Student: The target is DNA polymerase III subunit chi from Pseudomonadota: MTKVDFYTGSEDKLRTACQLSHKAMQNGLRVLLHAPDEDTADKLDKLLWHYPPTAFMPHCRSHEADASTMPVVIGRDENFPHSELLISLHNTCLPFFSRFERVIEIVSQDDAEAKLGRERYVFYKDRGYELRHFDLRKTN

The starting binder is a nanobody: QVQLQESGGGLVQAGGSLRLSCAVSGITFSLLILYWYRQAPGKQRELVAIIRTGGITEYADSAKGRFTISRDNTKNTVYLQMDNLKPEDTAVYYCNALLDFTDYWGQGTQVTVSS

Tutor: All structures here are modeled, so every effect on binding is a prediction, not a measurement.

Student: Numbering sequentially along each chain, what does proline in place of the binder's Tyr35 do?

Tutor: Predicted binding is greatly reduced. Tyr35, in CDR1, lies against the target's Lys125 and hydrogen-bonds to its Asp126, whereas the variant cannot be placed reliably. Proline lacks the hydroxyl and may also distort the backbone.

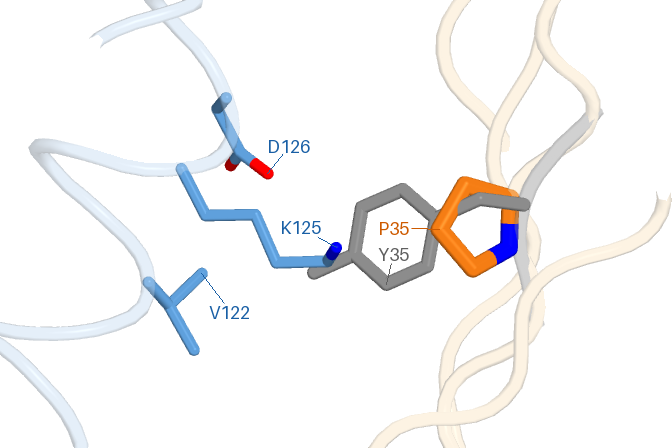
Proline in place of Tyr35, overlaid on the earlier pose, with the old side chain gray, the new one orange, and target Val122, Lys125 and Asp126 blue. Only one of the repeated predictions is pictured each time, with dashes for its possible hydrogen bonds; some don't hold up in repeat predictions, and the text doesn't count them.

Student: And leucine in place of Phe101, in CDR3?

Tutor: It is predicted to bind far more weakly. Phe101 nestles among the target's Phe6, Thr8, Val107, Gly117, Arg118, Tyr121 and His133, with a backbone hydrogen bond to His133. Leucine yields no dependable complex, perhaps because it underfills this pocket.

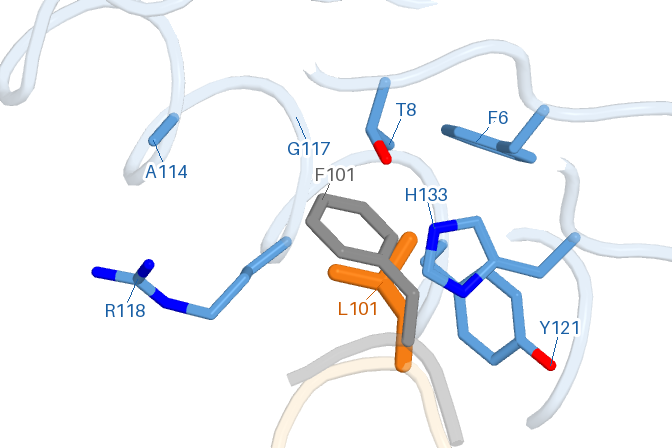
Leucine in place of Phe101, near target Phe6, Tyr121 and His133.

Student: What about methionine in place of Phe101?

Tutor: Predicted binding is again sharply reduced. Methionine keeps the backbone hydrogen bond but loses packing against the target's Phe6, Val107 and His133. A flexible hydrophobic chain apparently cannot replace the broad, flat ring.

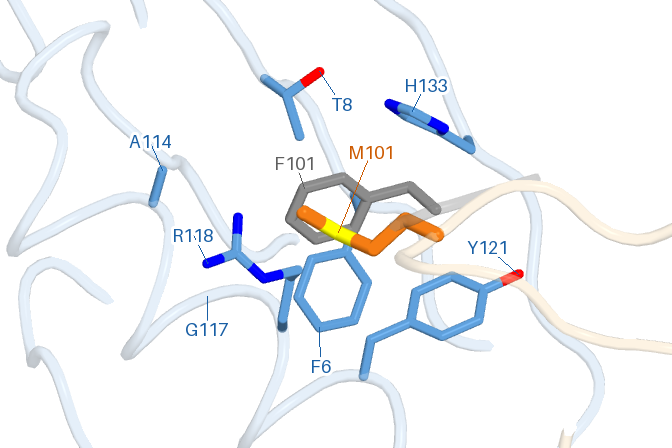
Methionine in place of Phe101, near target Phe6, Thr8 and Tyr121.

Student: Suppose CDR3 takes phenylalanine in place of Leu98, glycine in place of Phe101 and lysine in place of Thr102?

Tutor: That design is predicted to bind much more weakly, and its position is uncertain. Leu98 previously touched the target's Tyr121 and Lys125, while Thr102 had no lasting contact. Emptying the pocket is a plausible cause, but this round cannot separate the changes.

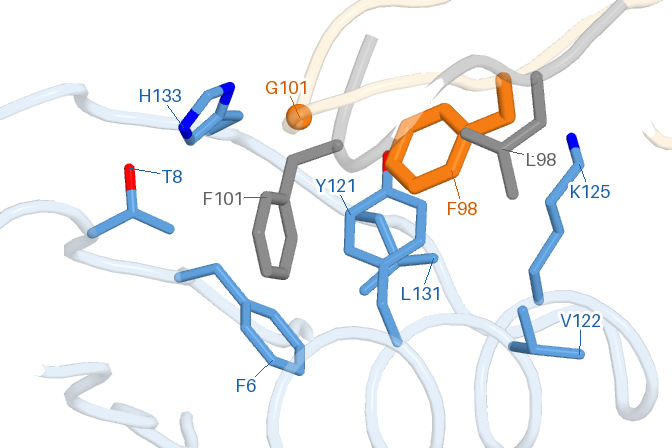
Glycine in place of Phe101 and phenylalanine in place of Leu98, overlaid on the earlier pose near target Phe6, Tyr121 and Lys125.

Student: How does leucine in place of Tyr35 fare?

Tutor: Predicted binding is greatly reduced, with no trustworthy arrangement of the complex. Leucine cannot supply tyrosine's hydrogen bond to the target's Asp126, and hydrophobic bulk alone seems insufficient.

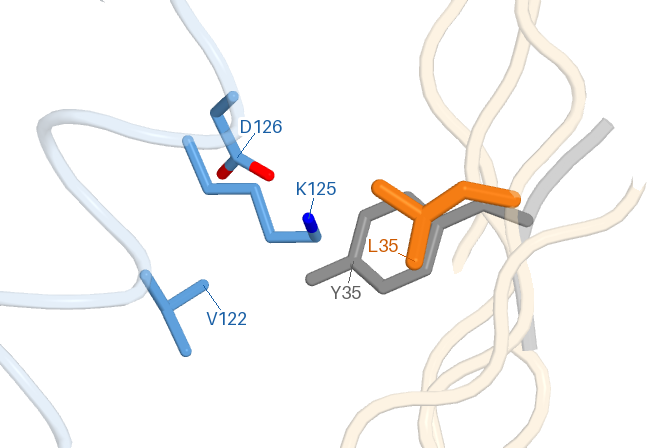
Leucine in place of Tyr35, near target Val122, Lys125 and Asp126.

Student: And asparagine in place of Asp100, in CDR3?

Tutor: Predicted binding is essentially unchanged, so Asp100 stays. The similarly shaped but neutral asparagine still rests against the target's Arg118 while giving up the salt bridge, suggesting that this charge pair adds little.

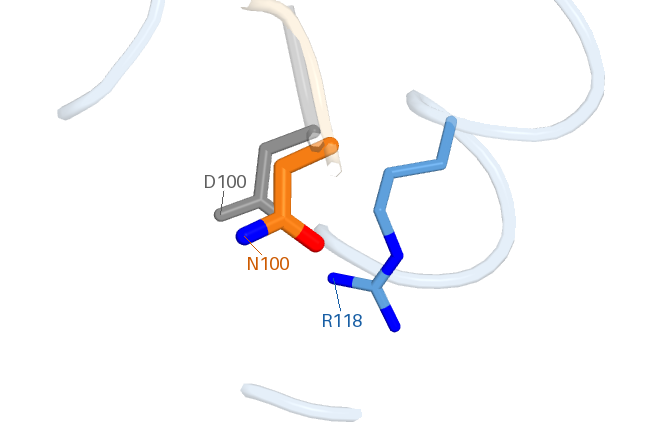
Asparagine in place of Asp100, beside target Arg118.

Student: What happens with aspartate in place of Tyr35?

Tutor: The nanobody is predicted to bind far more weakly, and no clear binding mode emerges. Aspartate removes the ring that lay against the target's Lys125, and its negative charge may repel the target's Asp126.

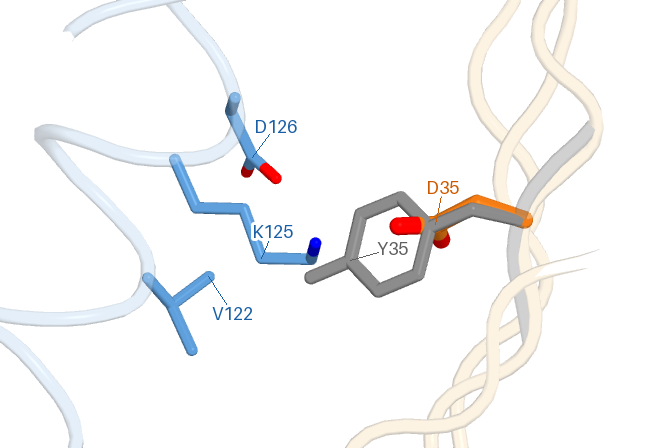
Aspartate in place of Tyr35, overlaid on the earlier pose near target Lys125 and Asp126.

Student: What about lysine in place of Arg52, in CDR2?

Tutor: Predicted binding is improved, making this the best design so far. Both positive side chains form a salt bridge with the target's Asp126, so the contacts do not explain the gain.

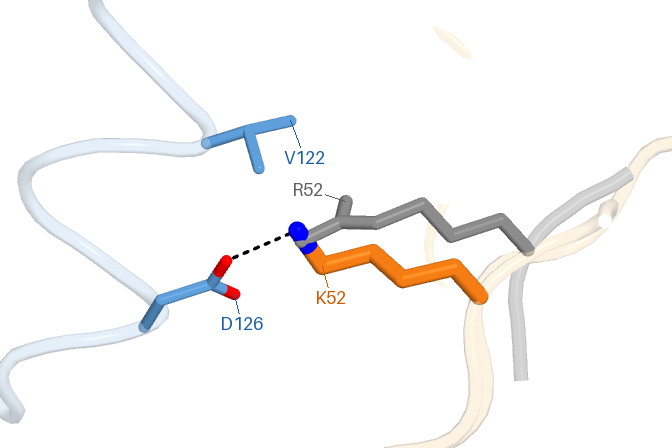
Lysine in place of Arg52, near target Val122 and Asp126.

Student: Building on that, what of arginine in place of Ile33, alanine in place of Leu98 and glutamate in place of Asp103?

Tutor: The combination is predicted to bind more tightly and is carried forward. Arg33, in CDR1, keeps isoleucine's contact with the target's Val122 and adds a salt bridge to its Asp126, while the binder's Lys52 loses its own. In CDR3, Ala98 loses the target's Tyr121 and only grazes its Lys125. Glu103 retains the salt bridge to that lysine but not the hydrogen bond to that tyrosine.

The binder's Tyr35 and Leu47 also gain packing against the target's Asp126 and Gly128, respectively. The new salt bridge may help, but no change is isolated here.

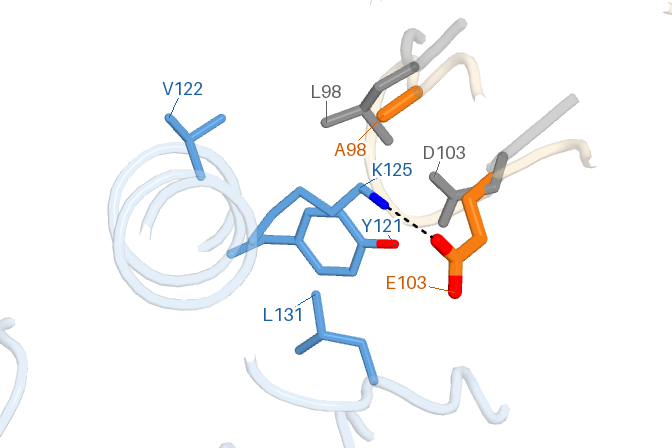
Glutamate in place of Asp103 and alanine in place of Leu98, near target Tyr121 and Lys125.

Student: And asparagine in place of Tyr35, isoleucine in place of Phe101 and leucine in place of Glu103?

Tutor: Together they leave predicted binding greatly reduced, without a reliable placement. The pocket-filling ring goes, along with partners for the target's Asp126 and Lys125. Any of these losses could contribute.

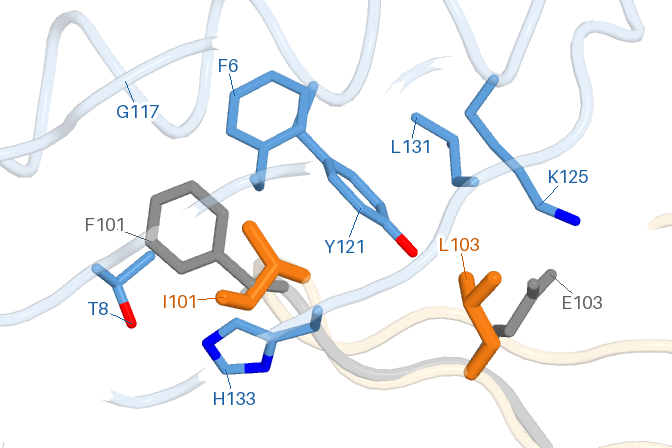
Isoleucine in place of Phe101 and leucine in place of Glu103, overlaid on the earlier pose near target Phe6, Tyr121 and Lys125.

Student: What does valine in place of Ile56 do?

Tutor: It leaves predicted binding about unchanged and is not kept. Neither side chain at this CDR2 position holds contact with the target, which probably explains the indifference.

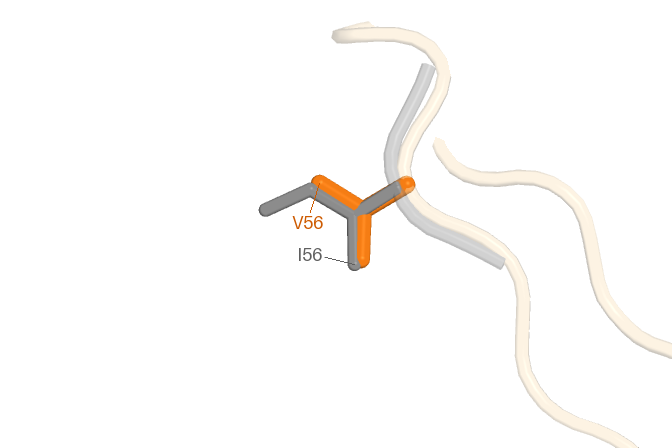
Valine in place of Ile56, with no target residue close enough to draw.

Student: How about leucine in place of Ala98?

Tutor: Predicted binding is improved, and this becomes the best design so far. Where alanine hardly reached, the restored leucine presses against the target's Tyr121 and Lys125. The binder's Glu103 now touches and hydrogen-bonds to that tyrosine, although its Tyr35 loses packing against the target's Asp126. The earlier combination thus probably improved despite its alanine.

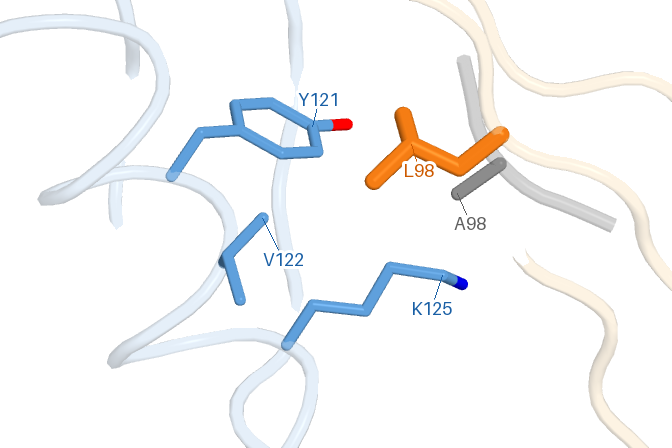
Leucine in place of Ala98, near target Tyr121, Val122 and Lys125.

Student: What follows from glutamine in place of Tyr35, asparagine in place of Ile50 and tryptophan in place of Phe101?

Tutor: This variant is predicted to bind much more weakly. Gln35 hydrogen-bonds to the target's Lys125 instead of its Asp126, and Asn50, in CDR2, trades packing against that aspartate for a hydrogen bond. Trp101 keeps the pocket contacts but loses the backbone bond to the target's His133.

The binder's Lys52 regains its salt bridge, but its Asp100 loses one, and its Leu47 and Glu103 lose packing. New polar contacts apparently cannot offset a disturbed fit, though the blame cannot be assigned to one change.

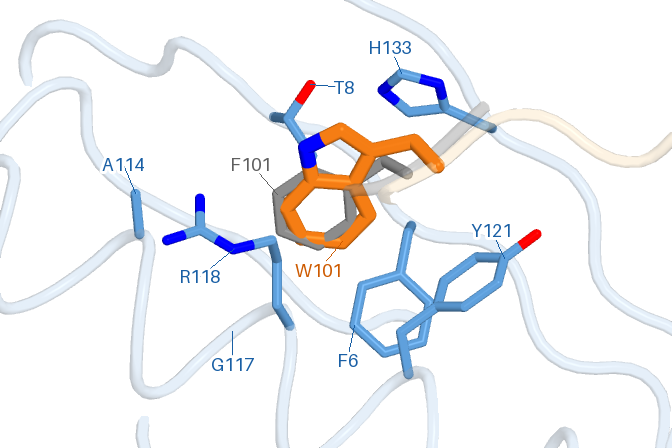
Tryptophan in place of Phe101, near target Phe6, Tyr121 and His133.

Student: And tyrosine in place of Glu103?

Tutor: Predicted binding is sharply reduced, leaving the complex poorly defined. Glutamate paired with the target's Lys125 and hydrogen-bonded to its Tyr121. A bulky neutral ring cannot make that salt bridge and may crowd the site.

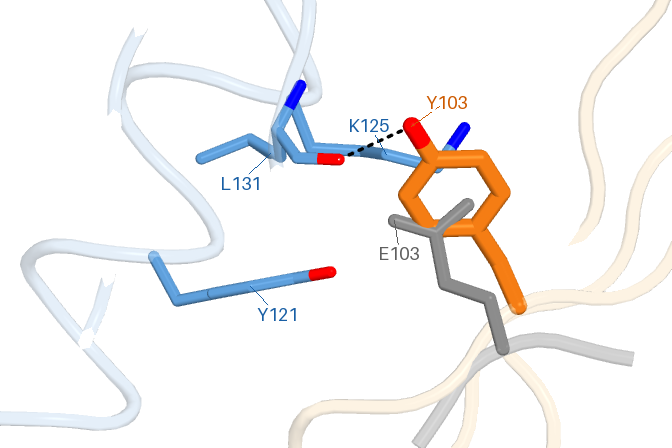
Tyrosine in place of Glu103, near target Tyr121, Lys125 and Leu131.

Student: What about valine in place of Arg33?

Tutor: The design is predicted to bind far more weakly. Valine keeps neither the contact with the target's Val122 nor the salt bridge to its Asp126, and the binder's Lys52 resumes that bridge without making up the loss. Since isoleucine also touched Val122, reach probably matters alongside charge.

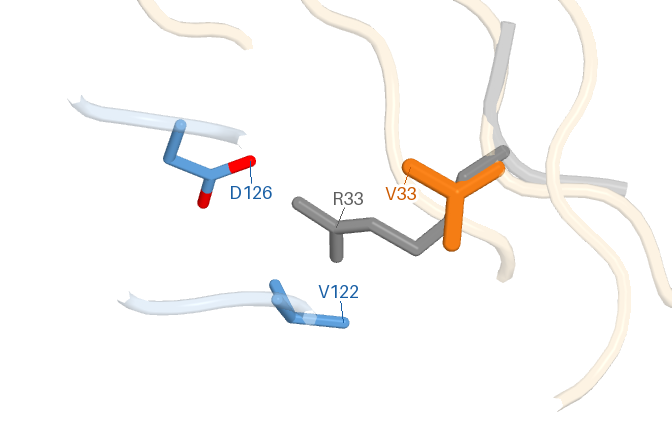
Valine in place of Arg33, near target Val122 and Asp126.

Student: And glutamine in place of Tyr35, by itself?

Tutor: Predicted binding is reduced. Glutamine still lies against the target's Lys125, but the target's Asp126 loses both the hydrogen bond and its contact with the binder's Ile50. The drop is milder than in the round that included Asn50 and Trp101, so one or both probably added harm.

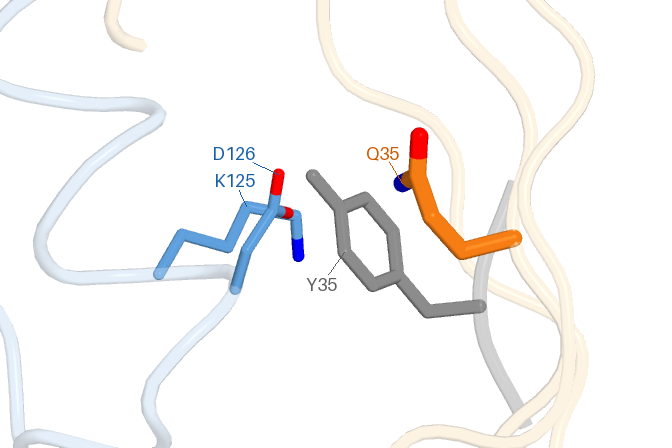
Glutamine in place of Tyr35, near target Lys125 and Asp126.

Student: Which design is best overall?

Tutor: The one carrying Arg33, Lys52 and Glu103, with Leu98 restored, which is predicted to bind far more tightly than the start: QVQLQESGGGLVQAGGSLRLSCAVSGITFSLLRLYWYRQAPGKQRELVAIIKTGGITEYADSAKGRFTISRDNTKNTVYLQMDNLKPEDTAVYYCNALLDFTEYWGQGTQVTVSS

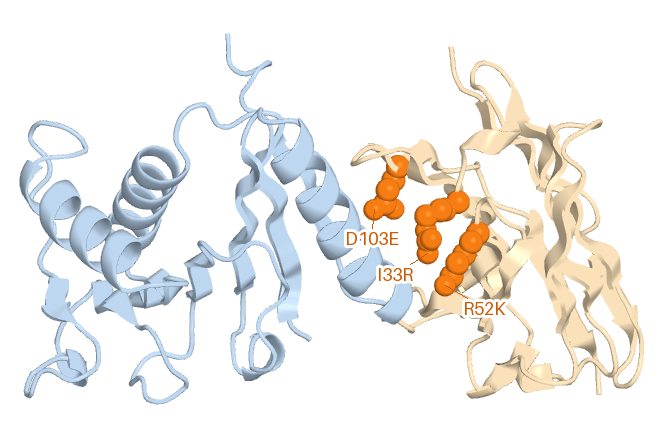
The whole final complex, with the target pale blue, the binder pale orange and side chains that differ from the start as orange spheres.

Student: So what does this target want from a binder?

Tutor: The predictions favor phenylalanine at binder position 101, filling the pocket around the target's Phe6, Tyr121 and His133. They also favor surrounding the target's helical Lys125 and Asp126 with packing and complementary charge. On the binder, that means tyrosine's ring and hydroxyl at 35, a long positive side chain at 33, leucine's bulk at 98 and an acid at 103. The binder's Tyr37 and Asn96 also hydrogen-bond to that lysine, though neither is varied.

Lysine is preferred to arginine at binder position 52 for unclear reasons, while the charge at 100 and a small trim at 56 seem to matter little. The predictions argue against replacing Tyr35 or Phe101, putting short side chains at 33 or 98, or exchanging the acid at 103 for neutral bulk.